# Fitting a minibinder to a Sulfurimonas STAS domain

A binder for this site on a STAS domain-containing protein from Sulfurimonas sp. faces a mixed surface, where oily helical side chains lie beside charged groups. Covering the oily parts can pay, but taking water away from a charge or a hydrogen-bonding group has a cost unless a new partner is supplied. All structures and binding outcomes here come from computation, not experiment.

Target sequence: MLKIQRDYNDEYIVYKCMGSMNVNDLEKFESMIQEDIAKTYAFIFSFRYLHNIDADAVKFLHEVYVLGVNNACEMIISGLNMQVAIMIEVFRTDKLYTVKKNLIDAKEMLDSGYDEALYYS

Starting minibinder, 88 residues: MSSSSANSPLSRRLRRLLESAGDLSDEEILARFEEAWNDFSPAKDRAQAASSPAERIAGYRELLEAASSFPLLRENIQGAIEIEERRL

Predicted structure:
């Protein structure tokens, strides 16, 4: 079963994904993303506590990427274990999403981009 | 920027998605996953079950060879090796 904890600021939203992500979780996951995507500039999906992902869920992540493109919303994943890393690479999801080692690195990337944009505005 | 809408971040991201989606069918993707996981998972379990850091490192180095086509997986395995090296 998938559990998602949201944490956000004015610039990006963190989805801490925990447990297992499979076809049965996708309707709720999609509803949350649709609610948030017009209100933010980026999503970070933290998979640190995500133990496994199935093929349907990975294909859904591709649809989420397209949604991000359509809303000018950056899409980042972090914290892959070995099973999730194989899935991400087999499905070539890593050619779409920005992949970071952990949530701290993902936040640092976005925080420095935001600071730079503010400086030049 | 607006005059270069074909070169926008949105256009480049969409083009990358289309290239990725056109590479493999759903059946091919599932077959690749099953092959990779069935070959990899028993070796991973053996490496993780080894009783000493040195033995776990040796198992993980064998896994690196098996993961030669999977850069993200290799990074994960290398991280595990680095953790065990601190325990030596």
């Amino acid at each position: 079963m998938l559990k998602i904890q949201r944490d956000y600021n004015d610039e990006y939203i963190v989805y801490k994904c925990m447990g297992s992500m499979n076809v049965n979780d996708l309707e709720k996951f999609e509803s949350m993303i649709q609610e948030d995507i017009a209100k933010t500039y980026a999503f970070i999906f933290s998979f640190r506590y995500l133990h496994n992902i199935d093929a349907d869920a990975v294909k859904f992540l591709h649809e989420v990427y397209v949604l991000g493109v359509n809303n000018a919303c950056e899409m980042i994943i972090s914290g892959l274990n070995m099973q999730v890393a194989i899935m991400i690479e087999v499905f070539r999801t890593d050619k779409l999403y920005t992949v970071k080692k952990n949530l701290i690195d993902a936040k640092e990337m976005l925080d420095s981009g935001y600071d730079e944009a503010l400086y030049y505005s | 920027m607006s005059s270069s809408s074909a070169n926008s971040p949105l256009s480049r991201r969409l083009r990358r998605l289309l290239e990725s989606a056109g590479d493999l069918s759903d059946e091919e993707i599932l077959a690749r996953f099953e092959e990779a996981w069935n070959d990899f998972s028993p070796a991973k379990d053996r490496a993780q079950a080894a009783s000493s850091p040195a033995e776990r490192i040796a198992g993980y180095r064998e896994l690196l060879e098996a993961a030669s086509s999977f850069p993200l997986l290799r990074e994960n395995i290398q991280g595990a090796i680095e953790i065990e090296e601190r325990r030596l």

Each step mutates the working design, meaning the best so far, and is compared with it. Mutations are always in the binder.

## Around the target's Met82

Q: What is the effect of Leu73Ile, in helix 4, on predicted binding?

A: Negative. Leu73 rests against the target's Met82 and Ile86, and its backbone hydrogen-bonds to the target's Glu89. With isoleucine, the complex cannot be modelled reliably. The two side chains are equally large and similarly oily, so shape probably matters: isoleucine branches closer to the backbone.

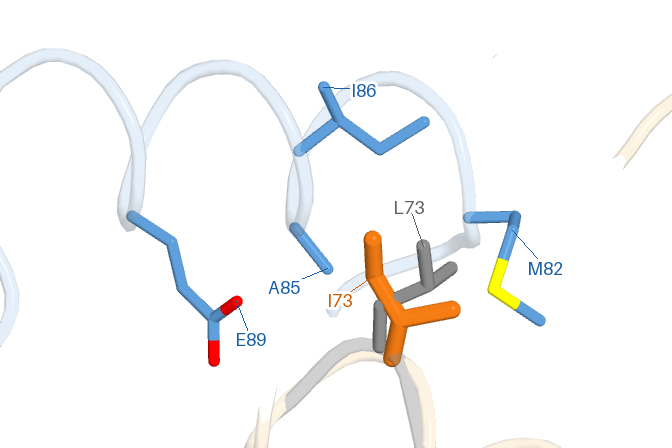
Leu73Ile near Met82, Ile86 and Glu89, with the old side chain gray, the new one orange and target residues blue. The close-ups each come from a single predicted structure, whose polar contacts are dashed; only those that persist from model to model count as bonds in the text.

Q: Is Ile77Glu, also in helix 4, likely to hurt the interaction?

A: Yes, it likely does. Ile77 lies against the target's Met82, and the glutamate variant finds no convincing placement. A carboxylate is presumably a poor replacement for hydrocarbon beside methionine.

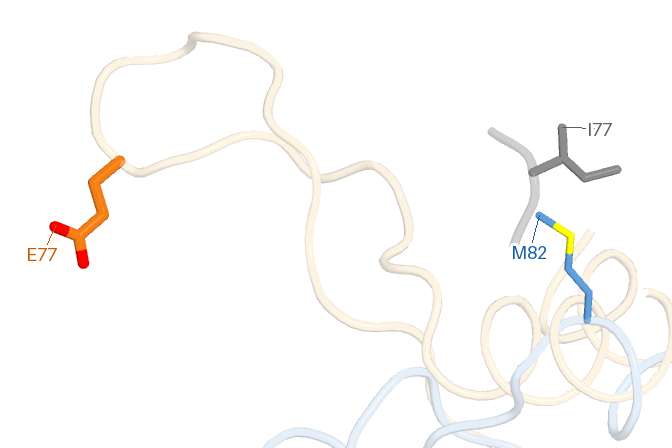
Ile77Glu by the target's Met82, overlaid on the earlier pose.

Q: Say whether Phe40Lys, in helix 2, raises predicted binding.

A: It doesn't; it lowers it. The Phe40 ring covers the target's Met82 and Ile86, whereas lysine leaves the docking uncertain. A flexible, charged chain probably cannot replace that broad nonpolar face.

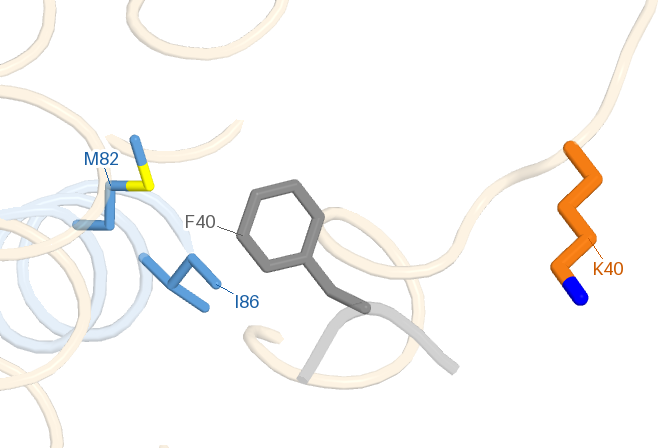
Phe40Lys by the target's Met82 and Ile86, overlaid on the earlier pose.

## The binder's loop and neighboring helices

Q: What does Leu14Phe/Phe70Tyr do to predicted binding?

A: Neutral. Position 14, in helix 1, has no consistent target contact before or after. In the loop, Tyr70 leans on the target's Glu89 as phenylalanine does. The pair seems tolerated, but offers no gain and is not kept.

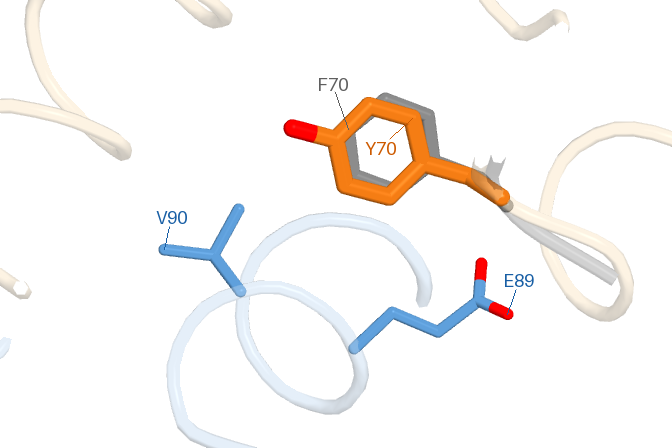
Phe70Tyr near the target's Glu89 and Val90.

Q: Could you tell me whether Phe70Met is likely to hurt the interaction?

A: No, it probably stays about the same. Met70 keeps the contact with the target's Glu89 and also reaches Ile86, while the binder's Leu30 loses touch with the target's Ala55. An aromatic ring therefore seems dispensable here. The working design retains Phe70.

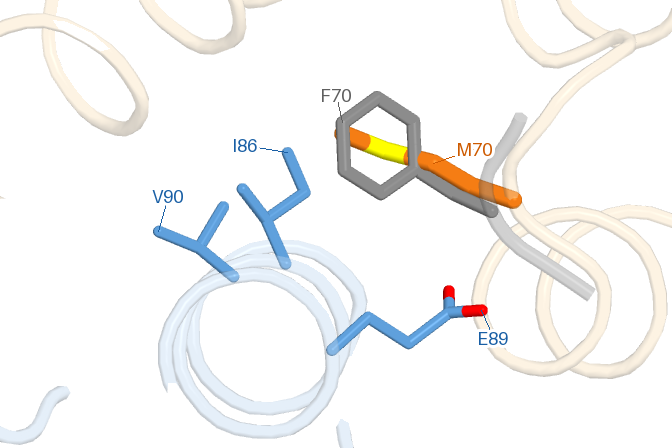
Phe70Met among the target's Ile86, Glu89 and Val90.

## Helix 4 and the target's Leu80 to Glu89

Q: Say whether Asn76Ile, in helix 4, raises predicted binding.

A: It does. Asn76 hydrogen-bonds to the backbone of the target's Leu80 and touches Asn81 and Met82. Isoleucine gives up the hydrogen bond but fits against all three residues. The added nonpolar contact apparently outweighs the lost bond, and Ile76 enters the working design.

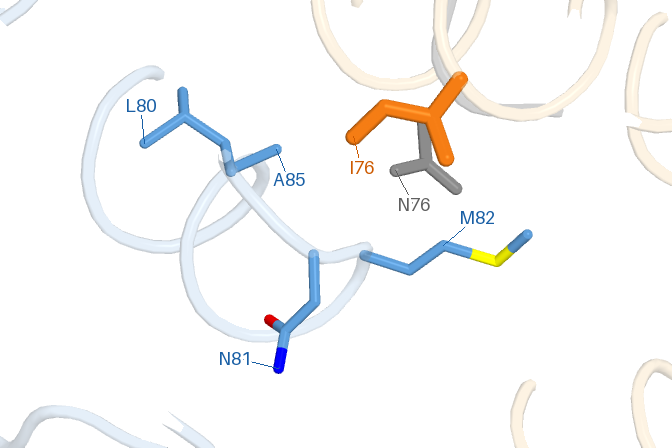
Asn76Ile beside the target's Leu80, Asn81 and Met82.

Q: What is the effect of Leu73Glu on predicted binding?

A: Strongly negative. Leucine's contacts with the target's Met82, Ile86 and Glu89 give way to a model with no dependable arrangement. Glutamate would bring a negative charge to an oily patch and close to the target's own Glu89, and either could be costly.

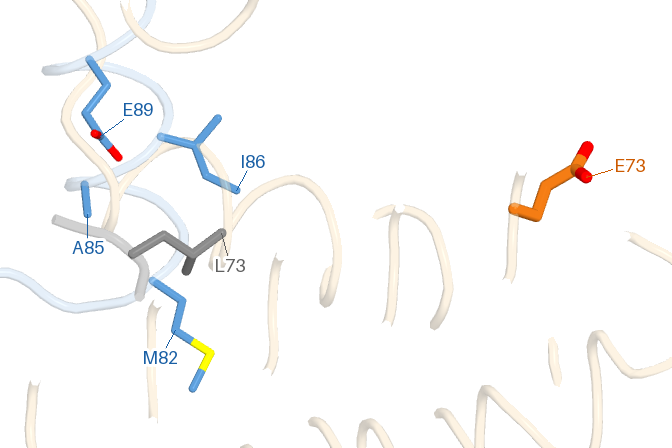
Leu73Glu near the target's Met82, Ile86 and Glu89, overlaid on the earlier pose.

Q: Is Leu72Glu, in helix 4, likely to hurt the interaction?

A: Yes, it likely hurts it badly. Leu72 nestles among the target's Leu80, Ala85, Glu89 and Val99, with its backbone hydrogen-bonded to Glu89. The variant has no trustworthy docking, plausibly because a largely nonpolar recess with acidic neighbors is a poor home for another acid.

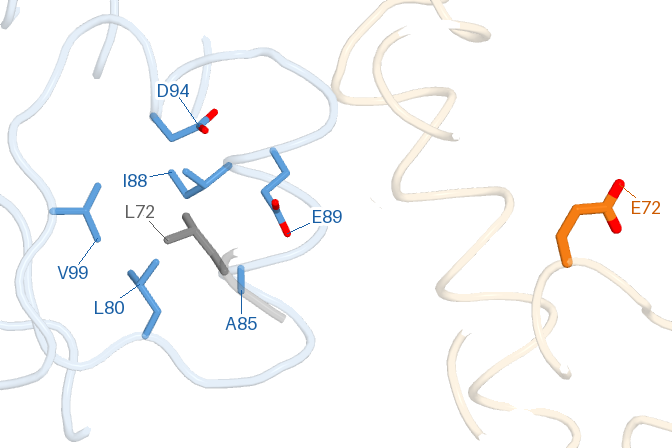
Leu72Glu among the target's Leu80, Ala85, Glu89 and Val99, overlaid on the earlier pose.

## The surroundings of Met82

Q: Say whether Lys44Thr, in helix 2, raises predicted binding.

A: It doesn't; it lowers it. Lys44 lies against the target's Met82, which threonine only grazes. Lysine has a long hydrocarbon stem beneath its charge, and the shorter threonine probably lacks that reach.

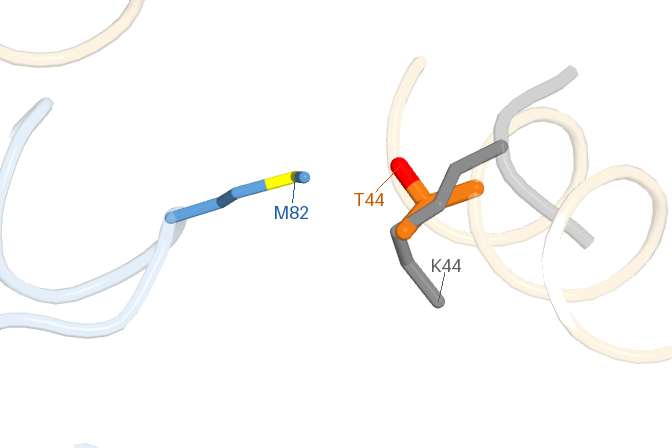
Lys44Thr beside the target's Met82.

Q: What is the effect of Leu72Gly/Ile76Arg on predicted binding?

A: Strongly negative. Glycine removes the side chain that meets the target's Leu80, Ala85 and Val99, while arginine puts a charge where Ile76 meets Leu80, Asn81 and Met82. No reliable complex emerges. Either mutation could be responsible, and this step cannot separate them.

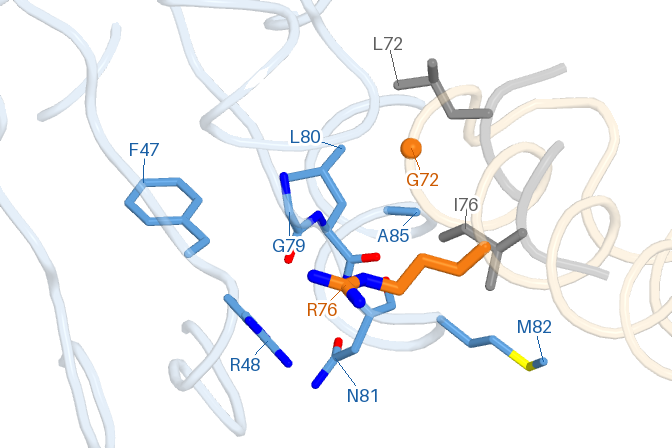
Leu72Gly/Ile76Arg near the target's Leu80, Asn81, Met82 and Ala85, overlaid on the earlier pose.

Q: Could you tell me whether Ile77Val is likely to hurt the interaction?

A: Yes, it likely does. Valine still touches the target's Met82, so the contacts alone do not explain the loss. It is one carbon smaller and may fit less snugly. Together with the glutamate result, this suggests that position 77 needs sufficient nonpolar bulk.

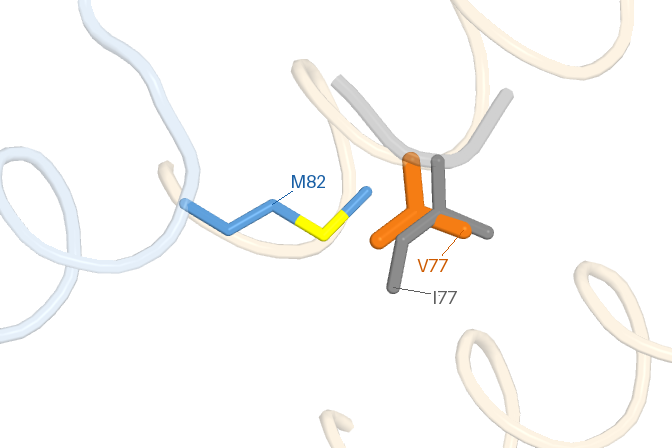
Ile77Val beside the target's Met82.

Q: Say whether Leu73Phe raises predicted binding.

A: It doesn't; it lowers it sharply. Replacing the leucine against the target's Met82 and Ile86 with a ring leaves the binder's position unresolved. Isoleucine, glutamate and phenylalanine all fare worse, which points to a space that selects for leucine's shape as well as its oiliness.

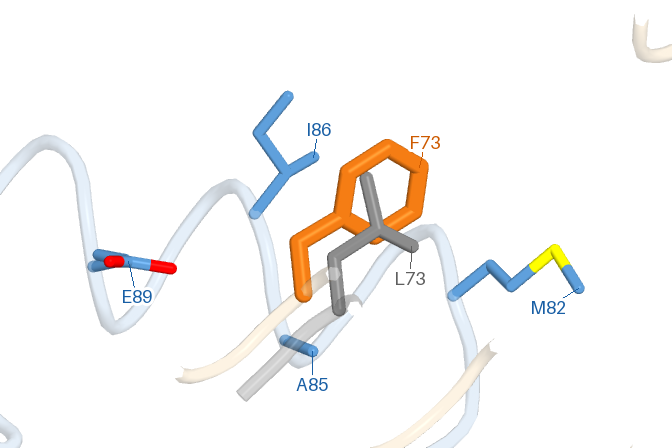
Leu73Phe near the target's Met82, Ala85, Ile86 and Glu89.

## Around the target's Lys59 and Glu89

Q: What is the effect of Asp26Tyr/Phe40Ser, both in helix 2, on predicted binding?

A: Strongly negative. Tyrosine cannot form Asp26's salt bridge with the target's Lys59, and serine lacks the ring that Phe40 lays on the target's Met82. The variant does not dock convincingly. Both losses may matter, but their shares are unknown.

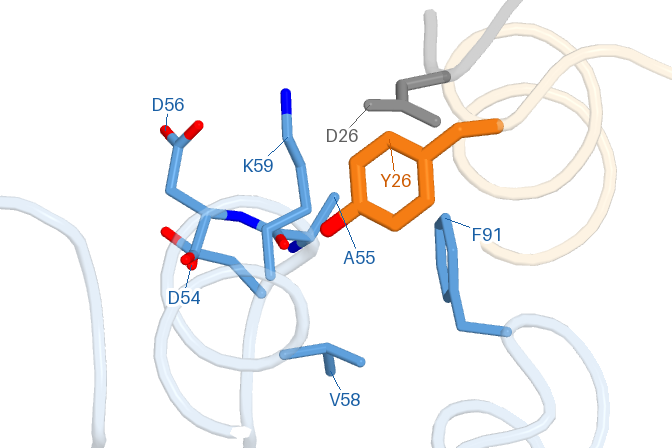
Asp26Tyr near the target's Asp56, Lys59 and Phe91, overlaid on the earlier pose.

Q: With Ile76 now present, is Leu73Ile likely to hurt the interaction?

A: Yes, it likely hurts it a great deal. Leu73 still meets the target's Met82, Ile86 and Glu89 in the working design, and isoleucine again leaves no credible complex. The improvement at position 76 apparently does not relax the shape requirement at 73.

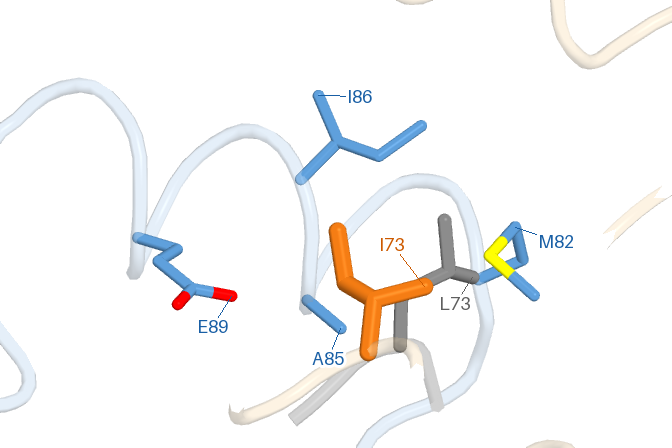
Leu73Ile near the target's Met82, Ala85, Ile86 and Glu89.

Q: Say whether Phe70Lys raises predicted binding.

A: It doesn't; it lowers it greatly. Phe70 now rests on the target's Glu89 and Val90. Lysine might seem a natural partner for that glutamate, yet the model settles on no firm placement. Given the earlier tolerance of tyrosine and methionine, this position probably needs a bulky, uncharged surface.

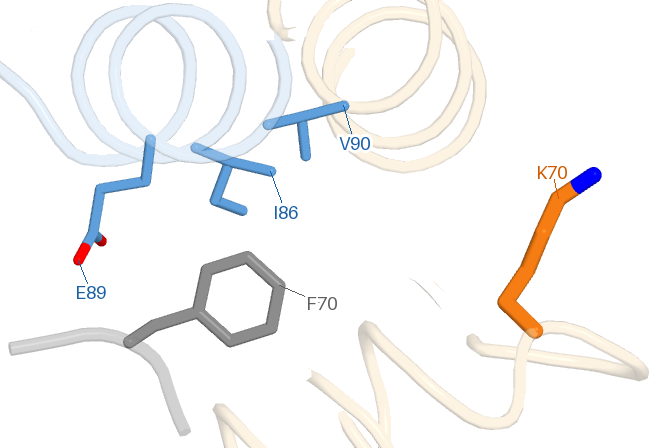
Phe70Lys near the target's Ile86, Glu89 and Val90, overlaid on the earlier pose.

Q: What is the effect of Leu18Lys, in helix 1, on predicted binding?

A: Positive. Leu18 has no lasting contact with the target, whereas Lys18 forms a salt bridge with the target's Glu89. The binder's Ala21 also comes to rest on the target's Val90. Unlike lysine at 70, this one adds a charge pair without sacrificing an existing target contact, which may explain the difference. Lys18 joins the working design.

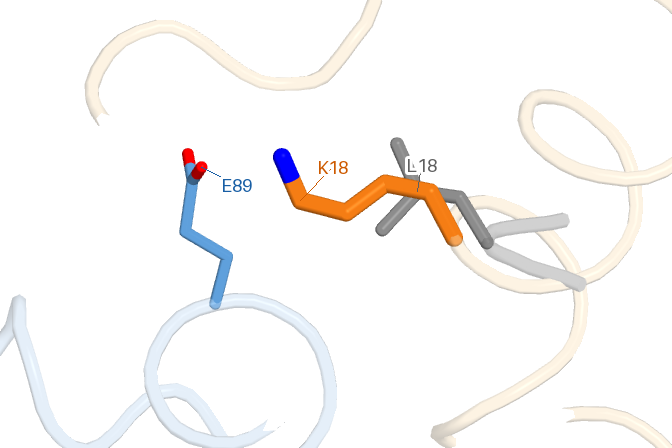
Leu18Lys beside the target's Glu89.

## The two ends of the site

Q: Could you tell me whether Asp26Gln/Ile76Trp is likely to hurt the interaction?

A: Yes, it likely hurts it severely. Neutral Gln26 loses the salt bridge and only brushes the target's Lys59. Trp76 keeps contact with the target's Asn81 and Met82 but loses Leu80, perhaps because its large ring cannot sit where isoleucine does. Neither mutation can be blamed alone.

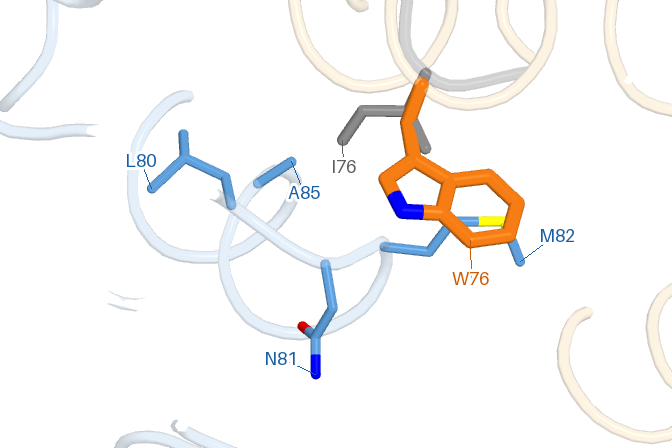
Ile76Trp near the target's Leu80, Asn81 and Met82.

Q: Say whether Leu30Gln/Ala80Thr raises predicted binding.

A: It does, by a wide margin. In helix 2, Leu30 simply touches the target's Ala55, while Gln30 hydrogen-bonds to that residue's backbone and lies against Asp54. In helix 4, position 80 goes from no regular contact to a glancing one with the target's Met82. The binder's Asp26 also ends up near the target's Asp56, a potentially repulsive pairing. The new hydrogen bond is an appealing explanation, but neither mutation is tested alone. Both enter the working design.

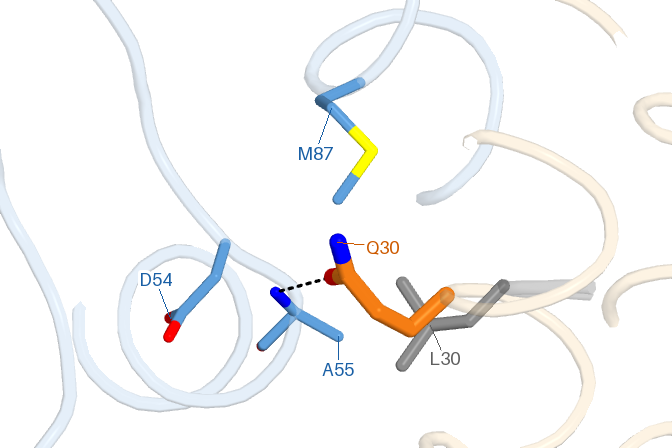
Leu30Gln near the target's Asp54, Ala55 and Met87.

Q: What is the effect of Phe70Met/Ile76Arg on predicted binding?

A: Strongly negative. Met70 keeps the target's Ile86 and Glu89 but loses Val90. Arg76 still touches the target's Asn81 and Met82, and trades nonpolar contact with Leu80 for a backbone hydrogen bond, much like the original asparagine.

Elsewhere, the binder's Leu72 gains contact with the target's Ile88, and the binder's Glu82 pairs with the target's Lys101, so new contacts do not guarantee a better prediction. Phe70Met alone is neutral in an earlier design, which makes arginine the likelier cause, though the background has since changed. The pair is not kept.

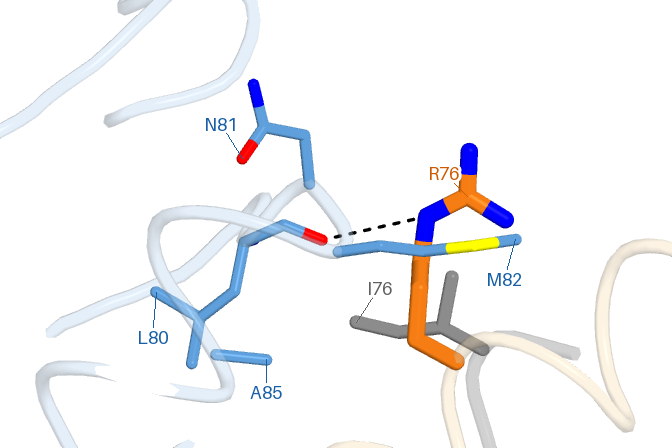
Ile76Arg near the target's Leu80, Asn81, Met82 and Ala85.

## What this target wants from a binder

The best design carries Leu18Lys/Leu30Gln/Asn76Ile/Ala80Thr. It has a confidently modelled interface and is predicted to bind far better than the starting design.

Final sequence: MSSSSANSPLSRRLRRLKESAGDLSDEEIQARFEEAWNDFSPAKDRAQAASSPAERIAGYRELLEAASSFPLLREIIQGTIEIEERRL

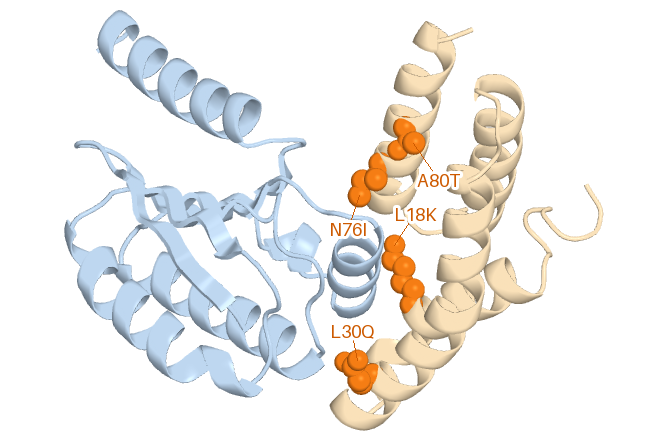
The final complex, with the target pale blue, the binder pale orange and side chains that differ from the start as orange spheres.

The predictions favor a closely fitted nonpolar center. The binder's Phe40, Leu73, Ile76, Ile77 and long Lys44 surround the target's Met82, while Leu72 reaches toward the target's Val99. The backbones of Leu72 and Leu73 hydrogen-bond to the target's Glu89. Leucine is preferred at 72 and especially 73, isoleucine at 76 and 77, and a bulky, uncharged residue at 70. The binder's Ile29, Phe33 and Trp37 extend the contact over the target's Ile86, Met87 and Phe91, although no step tests them.

Around that center, the models favor polar groups with specific partners. Lys18 pairs with the target's Glu89, and its backbone hydrogen-bonds to Arg92. Gln30, introduced together with Thr80, bonds to the backbone of the target's Ala55. Asp26 pairs with the target's Lys59, though its value is never isolated.

The predictions argue against charges at binder positions 40, 70, 72, 73 and 77, and probably 76. They also disfavor shortening 44 or 77, and replacing Leu73 even with another oily residue.